Mutating a nanobody against a carboxymuconolactone decarboxylase family protein

The target is a carboxymuconolactone decarboxylase family protein from Micrococcaceae. Its site is a group of helices, with neighbouring loops and a proline-rich tail.

Target sequence: MSAGDHFYLDKADPGSWRALNGLARKVAAAAEDAGLSRALVELLNIRVSQLNGCAYCLDLHTGYAVEAGVSAQKLAVLPAWRETELFDDLERAALAIGESVALLPDEETRLAELAVARAELTDEQYSALQWTAVAINAFNRVSVLSRHRVRPRAAAPEGHPPGEPAAEEPAPDAPRTPSTVAGGTA

Starting nanobody: QVQLVESGGGLVQAGGSLRLSCAASGFLTIHTTMAWYRQAPGKEREWVAAINTYTGSTRYADSVKGRFTISRDNAKNTVYLQMNSLKPEDTAVYYCNVRDRYGDGGTEDYWGQGTQVTVSA

Predicted complex (target, then binder):
Amino acid sequence: MSAGDHFYLDKADPGSWRALNGLARKVAAAAEDAGLSRALVELLNIRVSQLNGCAYCLDLHTGYAVEAGVSAQKLAVLPAWRETELFDDLERAALAIGESVALLPDEETRLAELAVARAELTDEQYSALQWTAVAINAFNRVSVLSRHRVRPRAAAPEGHPPGEPAAEEPAPDAPRTPSTVAGGTA
Amino acid sequence: QVQLVESGGGLVQAGGSLRLSCAASGFLTIHTTMAWYRQAPGKEREWVAAINTYTGSTRYADSVKGRFTISRDNAKNTVYLQMNSLKPEDTAVYYCNVRDRYGDGGTEDYWGQGTQVTVSA
Repeated sequence: MSAGDHFYLDKADPGSWRALNGLARKVAAAAEDAGLSRALVELLNIRVSQLNGCAYCLDLHTGYAVEAGVSAQKLAVLPAWRETELFDDLERAALAIGESVALLPDEETRLAELAVARAELTDEQYSALQWTAVAINAFNRVSVLSRHRVRPRAAAPEGHPPGEPAAEEPAPDAPRTPSTVAGGTA
Repeated sequence: QVQLVESGGGLVQAGGSLRLSCAASGFLTIHTTMAWYRQAPGKEREWVAAINTYTGSTRYADSVKGRFTISRDNAKNTVYLQMNSLKPEDTAVYYCNVRDRYGDGGTEDYWGQGTQVTVSA
């Protein structure tokens, strides 16, 4: 249906959305401080997003994973990570944590799997991976409930710079006119 | 309301260095890209460098690669452009840009006022 009847949870409550983004910043900082690579964090984010069926988050985090050097092969087999030796012990620990938080299996299974994962990690790494999984789960739910849009990519030439604005260009002496910016020009 | 404030421009001789800063205020999602653009008199605005503030990934235009470095301080919501080995052709007004992506498929672009960089021969 049209965008006019589309409910966005993030737009409906900007305060909660700001708080969730604030949590994500703290979580990202903790993971970095614990020495966890971007590639590792994104594998966890993608796996949790697969389990929750979040297309928006899959698109976003797969892009980050590719940027961080995760191979197309790893991404393709990620849903079956337990069935392959492509993932090292640290990666397997992160994936087990991501799945445990997303699925919340029975206590016996959860405790056993988390104990194996924890053996590969410092306390700071274990905490940061658990929080990463909690955060991505929350974002997954906001995006699924809001039906956040995955835009088809135009075939871009190699070397197209990231962050380049669409066709809209600023006037140096004029107010900006993006369609959603409050308080700008009329 | 998101506001961007650039600083650090000035006059410098060829071969010199300058460091630009862009401080952002207001709410931005964690998934933002901050970038520098420049516009020389009579020319189109062109992209210079970008950094994804979440991942830390950087990209550079070919004309500045190896001479310019973009970096971030997420605690201060600030990005920097370290410009070394400056050439007269780097003379331009430098603009900070922040692109924030929304789930409705839209993007918001925020621009600073610009800071003049002049490189004399």

Numbering is sequential along each chain, with no antibody scheme applied, and every mutation is in the binder. All structures and outcomes here come from prediction, and none from a laboratory measurement. Each mutant is built on and compared with the working design, the best so far.

The first mutant combines T33N, Y54H and E108F. Tyr54 in CDR2 lies against the target's Ala28, Arg38, His61 and Tyr64, and hydrogen bonds to Arg38. Thr33 in CDR1 has no lasting contact, and Glu108 in CDR3 grazes the tail. The predicted result is a large loss of affinity. No reliable pose emerges, so the cause stays open.

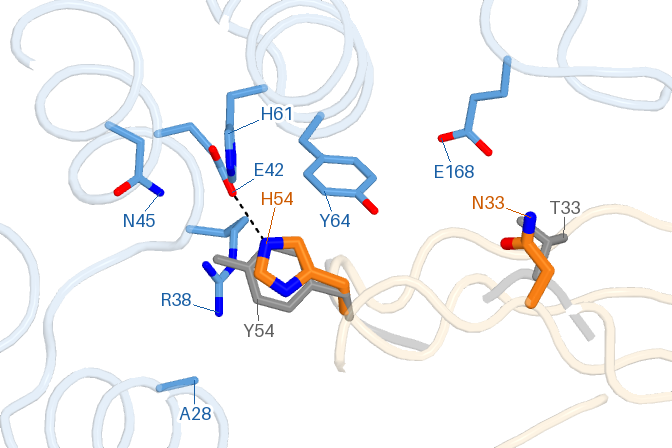
Y54H and T33N near the target's Arg38, His61 and Tyr64, with old side chains gray, new ones orange and target residues blue. Dashes in these pictures mark polar contacts in a single prediction; the text follows the consensus of the predictions, so the two can differ.

T29V, Y54R and E108I change Tyr54 and Glu108 again, along with CDR1's Thr29, whose backbone hydrogen bonds to the target's Arg25. With these introduced, binding is predicted to weaken sharply. The placement is uncertain, though putting arginine beside the target's Arg38 is a plausible liability.

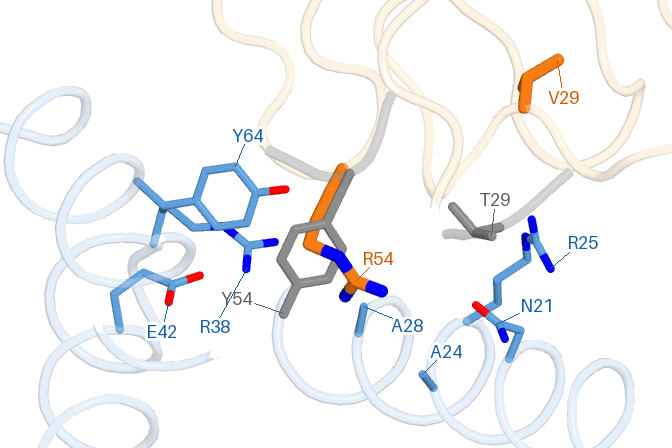
Y54R and T29V laid onto the earlier pose, near the target's Asn21, Arg25 and Arg38.

E108Y alone replaces the glutamate that skims the target's Ser179, Thr180 and Val181. Carrying it, the binder is expected to attach more firmly, and this becomes the working design. Tyr108 only brushes the target's Lys11, but the pose shifts: the binder's Arg101 gains a salt bridge to Asp59, while its Tyr110 leaves Val181. The benefit may therefore be indirect.

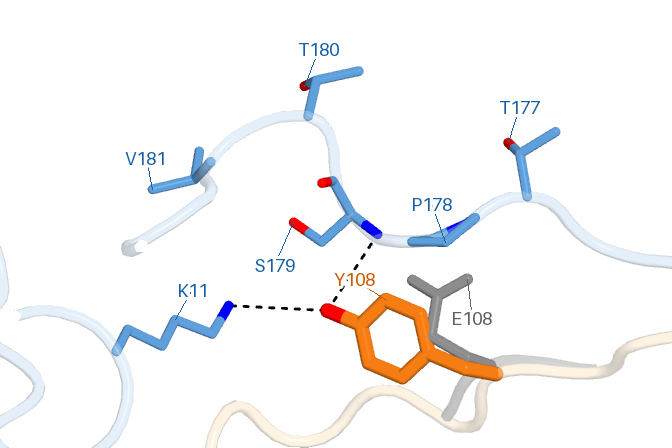
E108Y with the target's Lys11 and tail residues Thr177 to Val181.

R101H, Y102G and D104E all fall in CDR3. Arg101 pairs with the target's Asp59, Tyr102 has only glancing contacts, and Asp104 rests on Tyr8 and forms a salt bridge with Lys11. Predicted affinity falls. His101 reaches the target's Tyr56 and Pro165, but both salt bridges disappear, as does the backbone bond from the binder's Gly103 to Arg149. These losses may explain the drop, though no single mutation can be blamed.

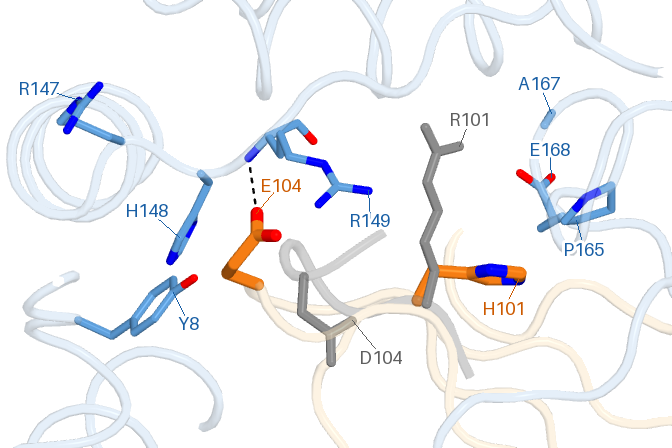
D104E and R101H near the target's Tyr8, His148 and Pro165.

D104N removes the charge that pairs with the target's Lys11 while keeping the side chain's size. Binding is predicted to weaken. Asn104 lies against the target's Tyr8 and His148 and hydrogen bonds to Arg151, and the binder gains tail contacts while losing Gly103's bond. The new contacts apparently cannot make up for the salt bridge.

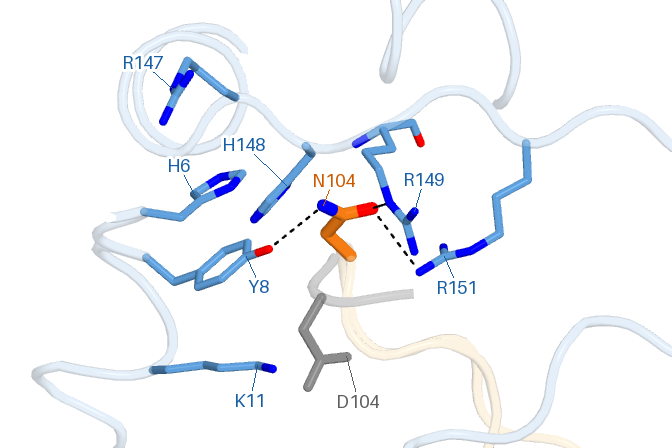
D104N among the target's Tyr8, Lys11, His148 and Arg151.

H31W, R101N and D104M replace both salt-bridging CDR3 residues and CDR1's His31, which contacts the target's Leu60 and hydrogen bonds to Tyr64. The binder is expected to hold far less firmly. With no dependable pose, the effect of tryptophan's bulk cannot be separated from that of the missing charges.

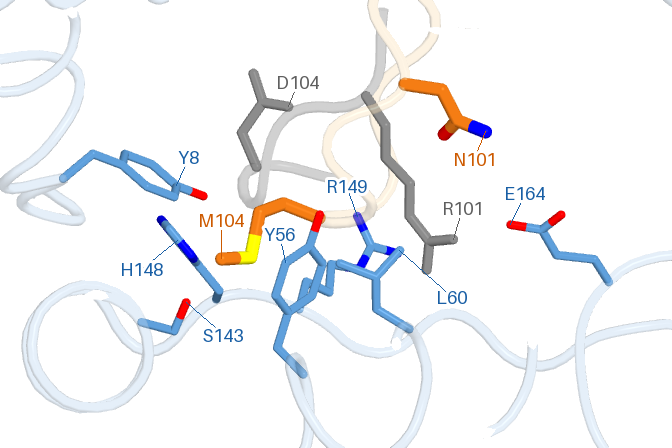
D104M and R101N laid onto the earlier pose, near the target's Tyr8, Tyr56 and Leu60.

Y54R, now alone, replaces the ring that sits against the target's Arg38, His61 and Tyr64. The prediction is a large affinity loss. Arg54 keeps the backbone bond to Arg38 and the contact with Tyr64, but loses the side-chain bond and His61. It also brings its positive charge close to Arg38, so repulsion probably compounds the poorer fit.

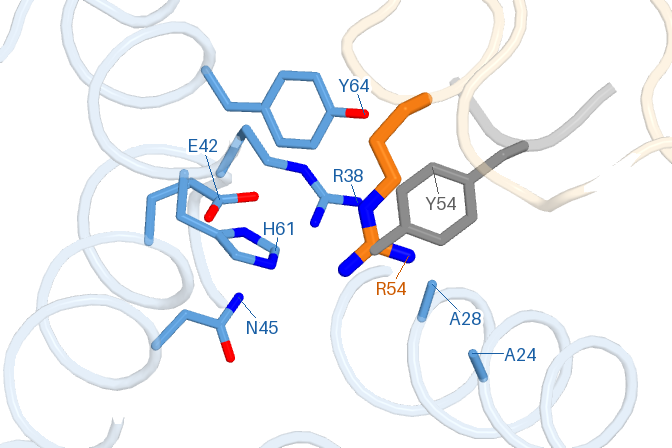
Y54R among the target's Arg38, Glu42, His61 and Tyr64.

F27V and L28F in CDR1 come with D104N. Phe27 lies on the target's Trp17, Arg18 and Asn21, Leu28's backbone bonds to Arg25, and Asp104 pairs with Lys11. Binding is predicted to become much weaker, and no trustworthy pose is found. D104N alone costs less, suggesting that the CDR1 mutations add harm, perhaps by removing the ring at 27.

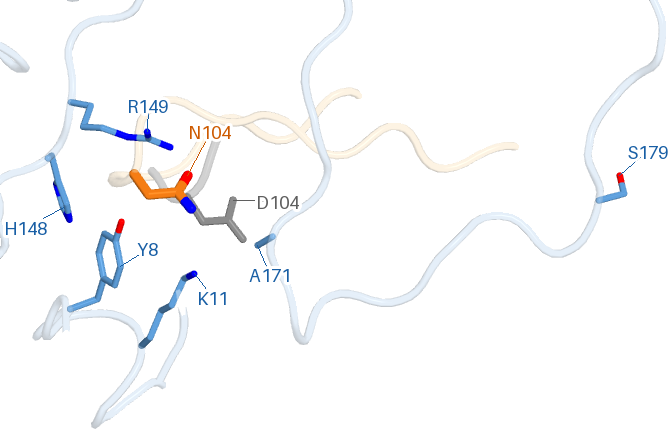
D104N near the target's Tyr8, Lys11 and His148.

Y54A cuts the tyrosine beside the target's Arg38, His61 and Tyr64 down to a methyl group. The binder is expected to attach less firmly. Ala54 retains the backbone bond to Arg38 and touches Tyr64, but no longer reaches His61. The loss is milder than with arginine, consistent with an underfilled site costing less than a repelling charge.

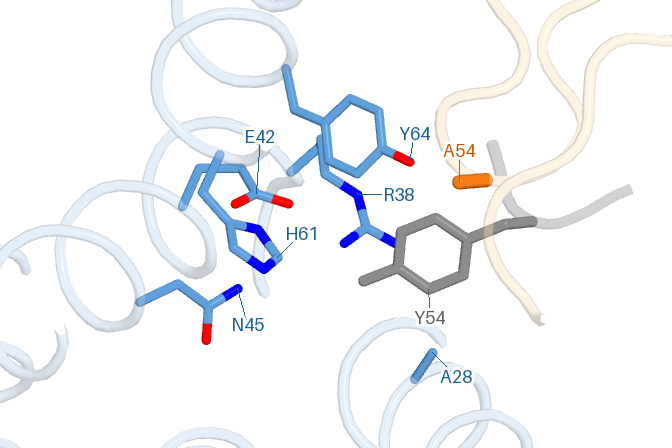
Y54A with the target's Arg38, His61 and Tyr64.

T29I changes a residue whose backbone bonds to the target's Arg25. Predicted affinity drops steeply, and the binder has no well-defined placement. A backbone contact does not explain this sensitivity. Since valine here also belongs to a much weaker mutant, threonine's hydroxyl may help shape CDR1.

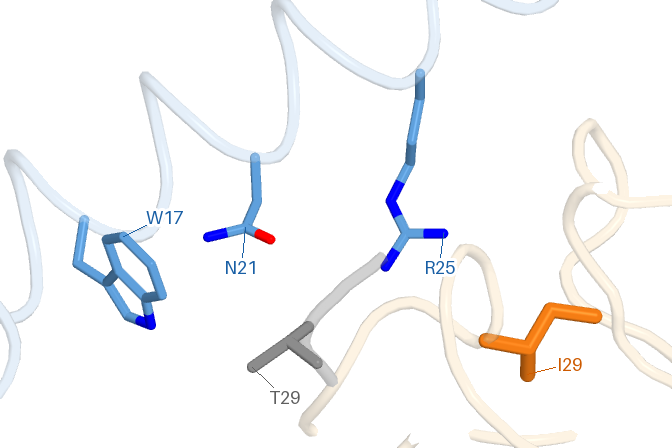
T29I laid onto the earlier pose, beside the target's Trp17, Asn21 and Arg25.

F27Y, Y54A and D109G alter the ring on the target's Trp17, the ring by Arg38, and a CDR3 aspartate that grazes Ala174. Binding is predicted to weaken greatly. The drop exceeds that of Y54A alone, but without a reliable pose the extra cost cannot be assigned.

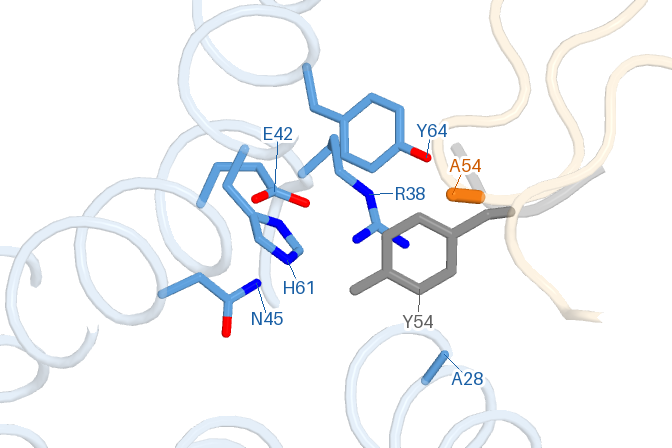
Y54A laid onto the earlier pose, near the target's Arg38, His61 and Tyr64.

Y54D, G103T and D104S replace the tyrosine by the target's Arg38, the glycine bonded to Arg149's backbone, and the aspartate paired with Lys11. The binder is expected to attach far less firmly. Its pose is unresolved, but giving up both the ring and the salt bridge is a likely cause.

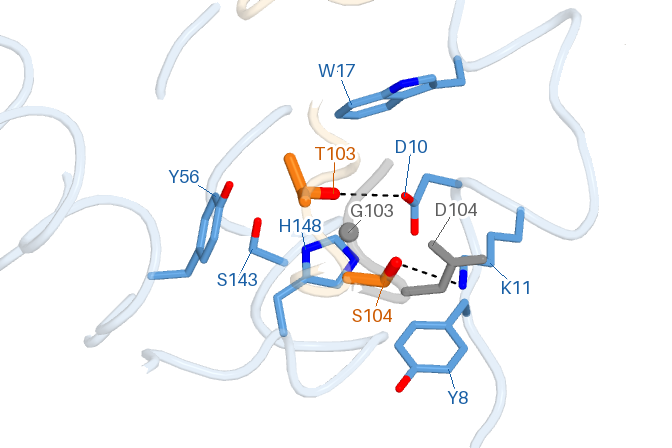
D104S and G103T near the target's Tyr8, Lys11 and His148.

H31Y, T32N and S57F span CDR1 and CDR2. His31 contacts the target's Leu60 and Tyr64, Thr32 has no stable partner, and Ser57 now only skims Glu67. Predicted affinity rises, and all three mutations enter the working design. Tyr31 gives up histidine's hydrogen bond but lies against the target's Leu60, His61, Tyr64 and Phe139. Phe57 rests on Glu67, Asn32 brushes Arg25, and Tyr54 gains a hydrogen bond to Glu42. Fuller aromatic packing is a plausible reason, though no mutation is isolated.

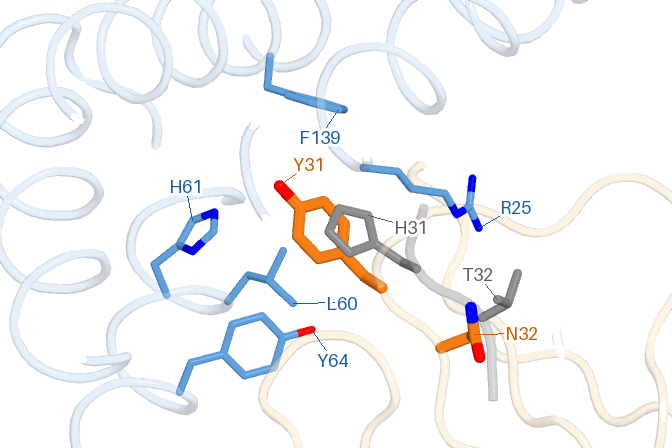
H31Y and T32N with the target's Arg25, Leu60, His61, Tyr64 and Phe139.

G103A adds a methyl group to the glycine bonded to the backbone of the target's Arg149. Binding is predicted to stay about the same, and the working design keeps glycine. Ala103 instead touches and bonds to the target's His148. The binder gains contacts with Tyr56 and the tail while Tyr54 leaves His61, changes that seem to cancel.

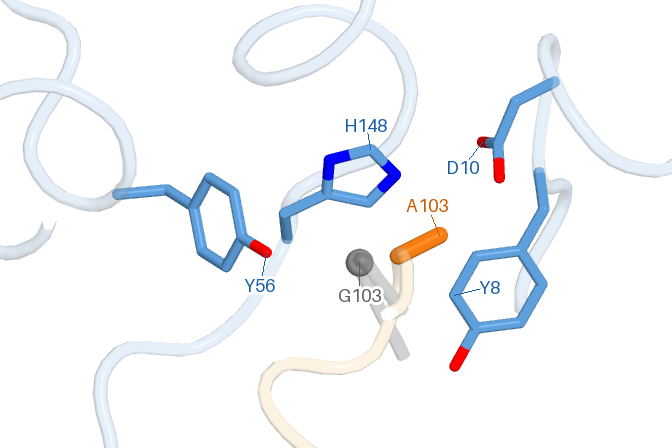
G103A near the target's Tyr56 and His148.

F57V, D104T and Y110F change the ring on the target's Glu67, the aspartate paired with Lys11, and a CDR3 tyrosine now without a steady partner. The binder is expected to hold less firmly. Val57 still touches Glu67, Phe110 stays free, and Thr104 contacts the target's Tyr8 and Asp10. The salt bridges to Lys11 and Asp59 both vanish, which may account for the loss.

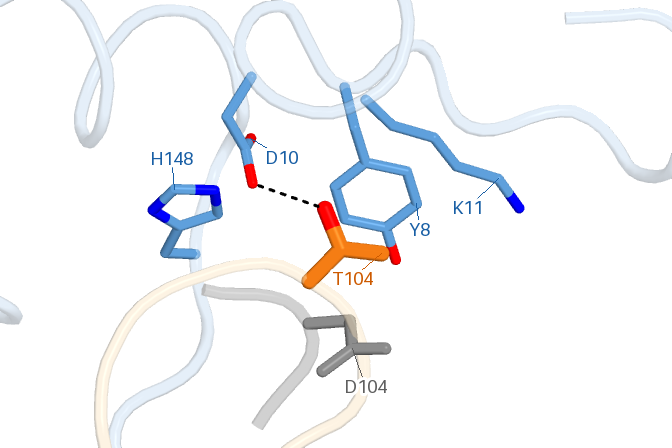
D104T with the target's Tyr8, Asp10 and Lys11.

N32T, G103A and Y108E pair the alanine with two reversions. Asn32 brushes the target's Arg25, Gly103 bonds to Arg149, and Tyr108 has no lasting contact. The prediction is a large affinity loss. Ala103 touches His148, the binder's Tyr31 leaves Phe139, and its Tyr54 loses hydrogen bonds to Arg38 and Glu42. As G103A alone is neutral, the reversions are the likelier cause, perhaps acting through loop shape.

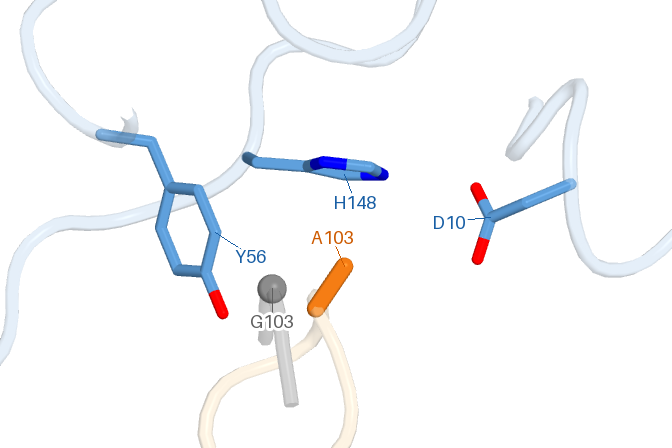
G103A with the target's Asp10, Tyr56 and His148.

T33E, Y102G and D104E replace a threonine with no steady partner, a tyrosine that grazes the target's Tyr56, and the aspartate on Tyr8 and Lys11. Binding is predicted to improve, and this becomes the working design. Glu104 keeps the salt bridge and adds a backbone bond to the target's Asp10, while Thr29 settles onto Trp17 and Asn21. Gly102 has no steady contact, Gly103's bond is lost, and Glu33 sits near the like-charged Glu67, so the contacts only partly explain the gain. Y102G and D104E fared worse alongside R101H on an earlier design, so their effect seems to depend on context.

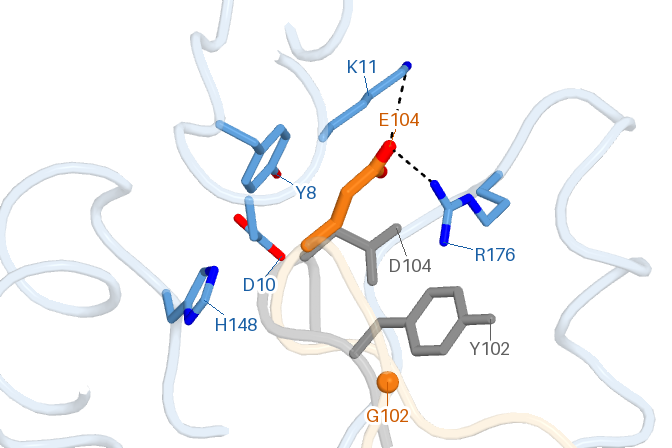
D104E and Y102G near the target's Tyr8, Asp10 and Lys11.

This design is the overall best, carrying H31Y, T32N, T33E, S57F, Y102G, D104E and E108Y. Its interface is modelled with confidence, and it is predicted to bind far better than the start.

Final nanobody: QVQLVESGGGLVQAGGSLRLSCAASGFLTIYNEMAWYRQAPGKEREWVAAINTYTGFTRYADSVKGRFTISRDNAKNTVYLQMNSLKPEDTAVYYCNVRDRGGEGGTYDYWGQGTQVTVSA

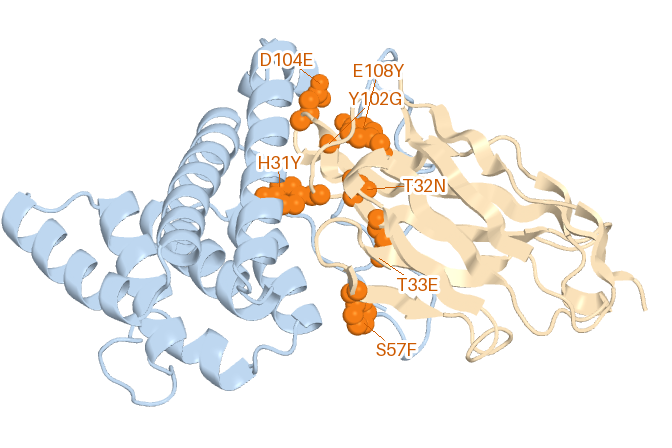
The final complex, with the target pale blue, the binder pale orange and side chains that differ from the start as orange spheres.

The predictions favor tyrosine at binder position 54, where the ring lies against the target's Arg38, His61 and Tyr64 and can hydrogen bond to Arg38, Glu42 and Asn45. They also favor threonine at 29, within a CDR1 stretch that bonds to Asn21 and Arg25, and an acidic residue at 104 that reaches Lys11. Tyrosine at 108 helps despite little direct contact.

With support only from combined mutations, they favor aromatic residues at 27, on the target's Trp17, at 31, by Leu60 and Phe139, and at 57, on Glu67, along with keeping Arg101. Position 103 tolerates alanine. The changes to avoid are a positive or tiny side chain at 54, a purely hydrophobic branched one at 29, and a neutral one at 104.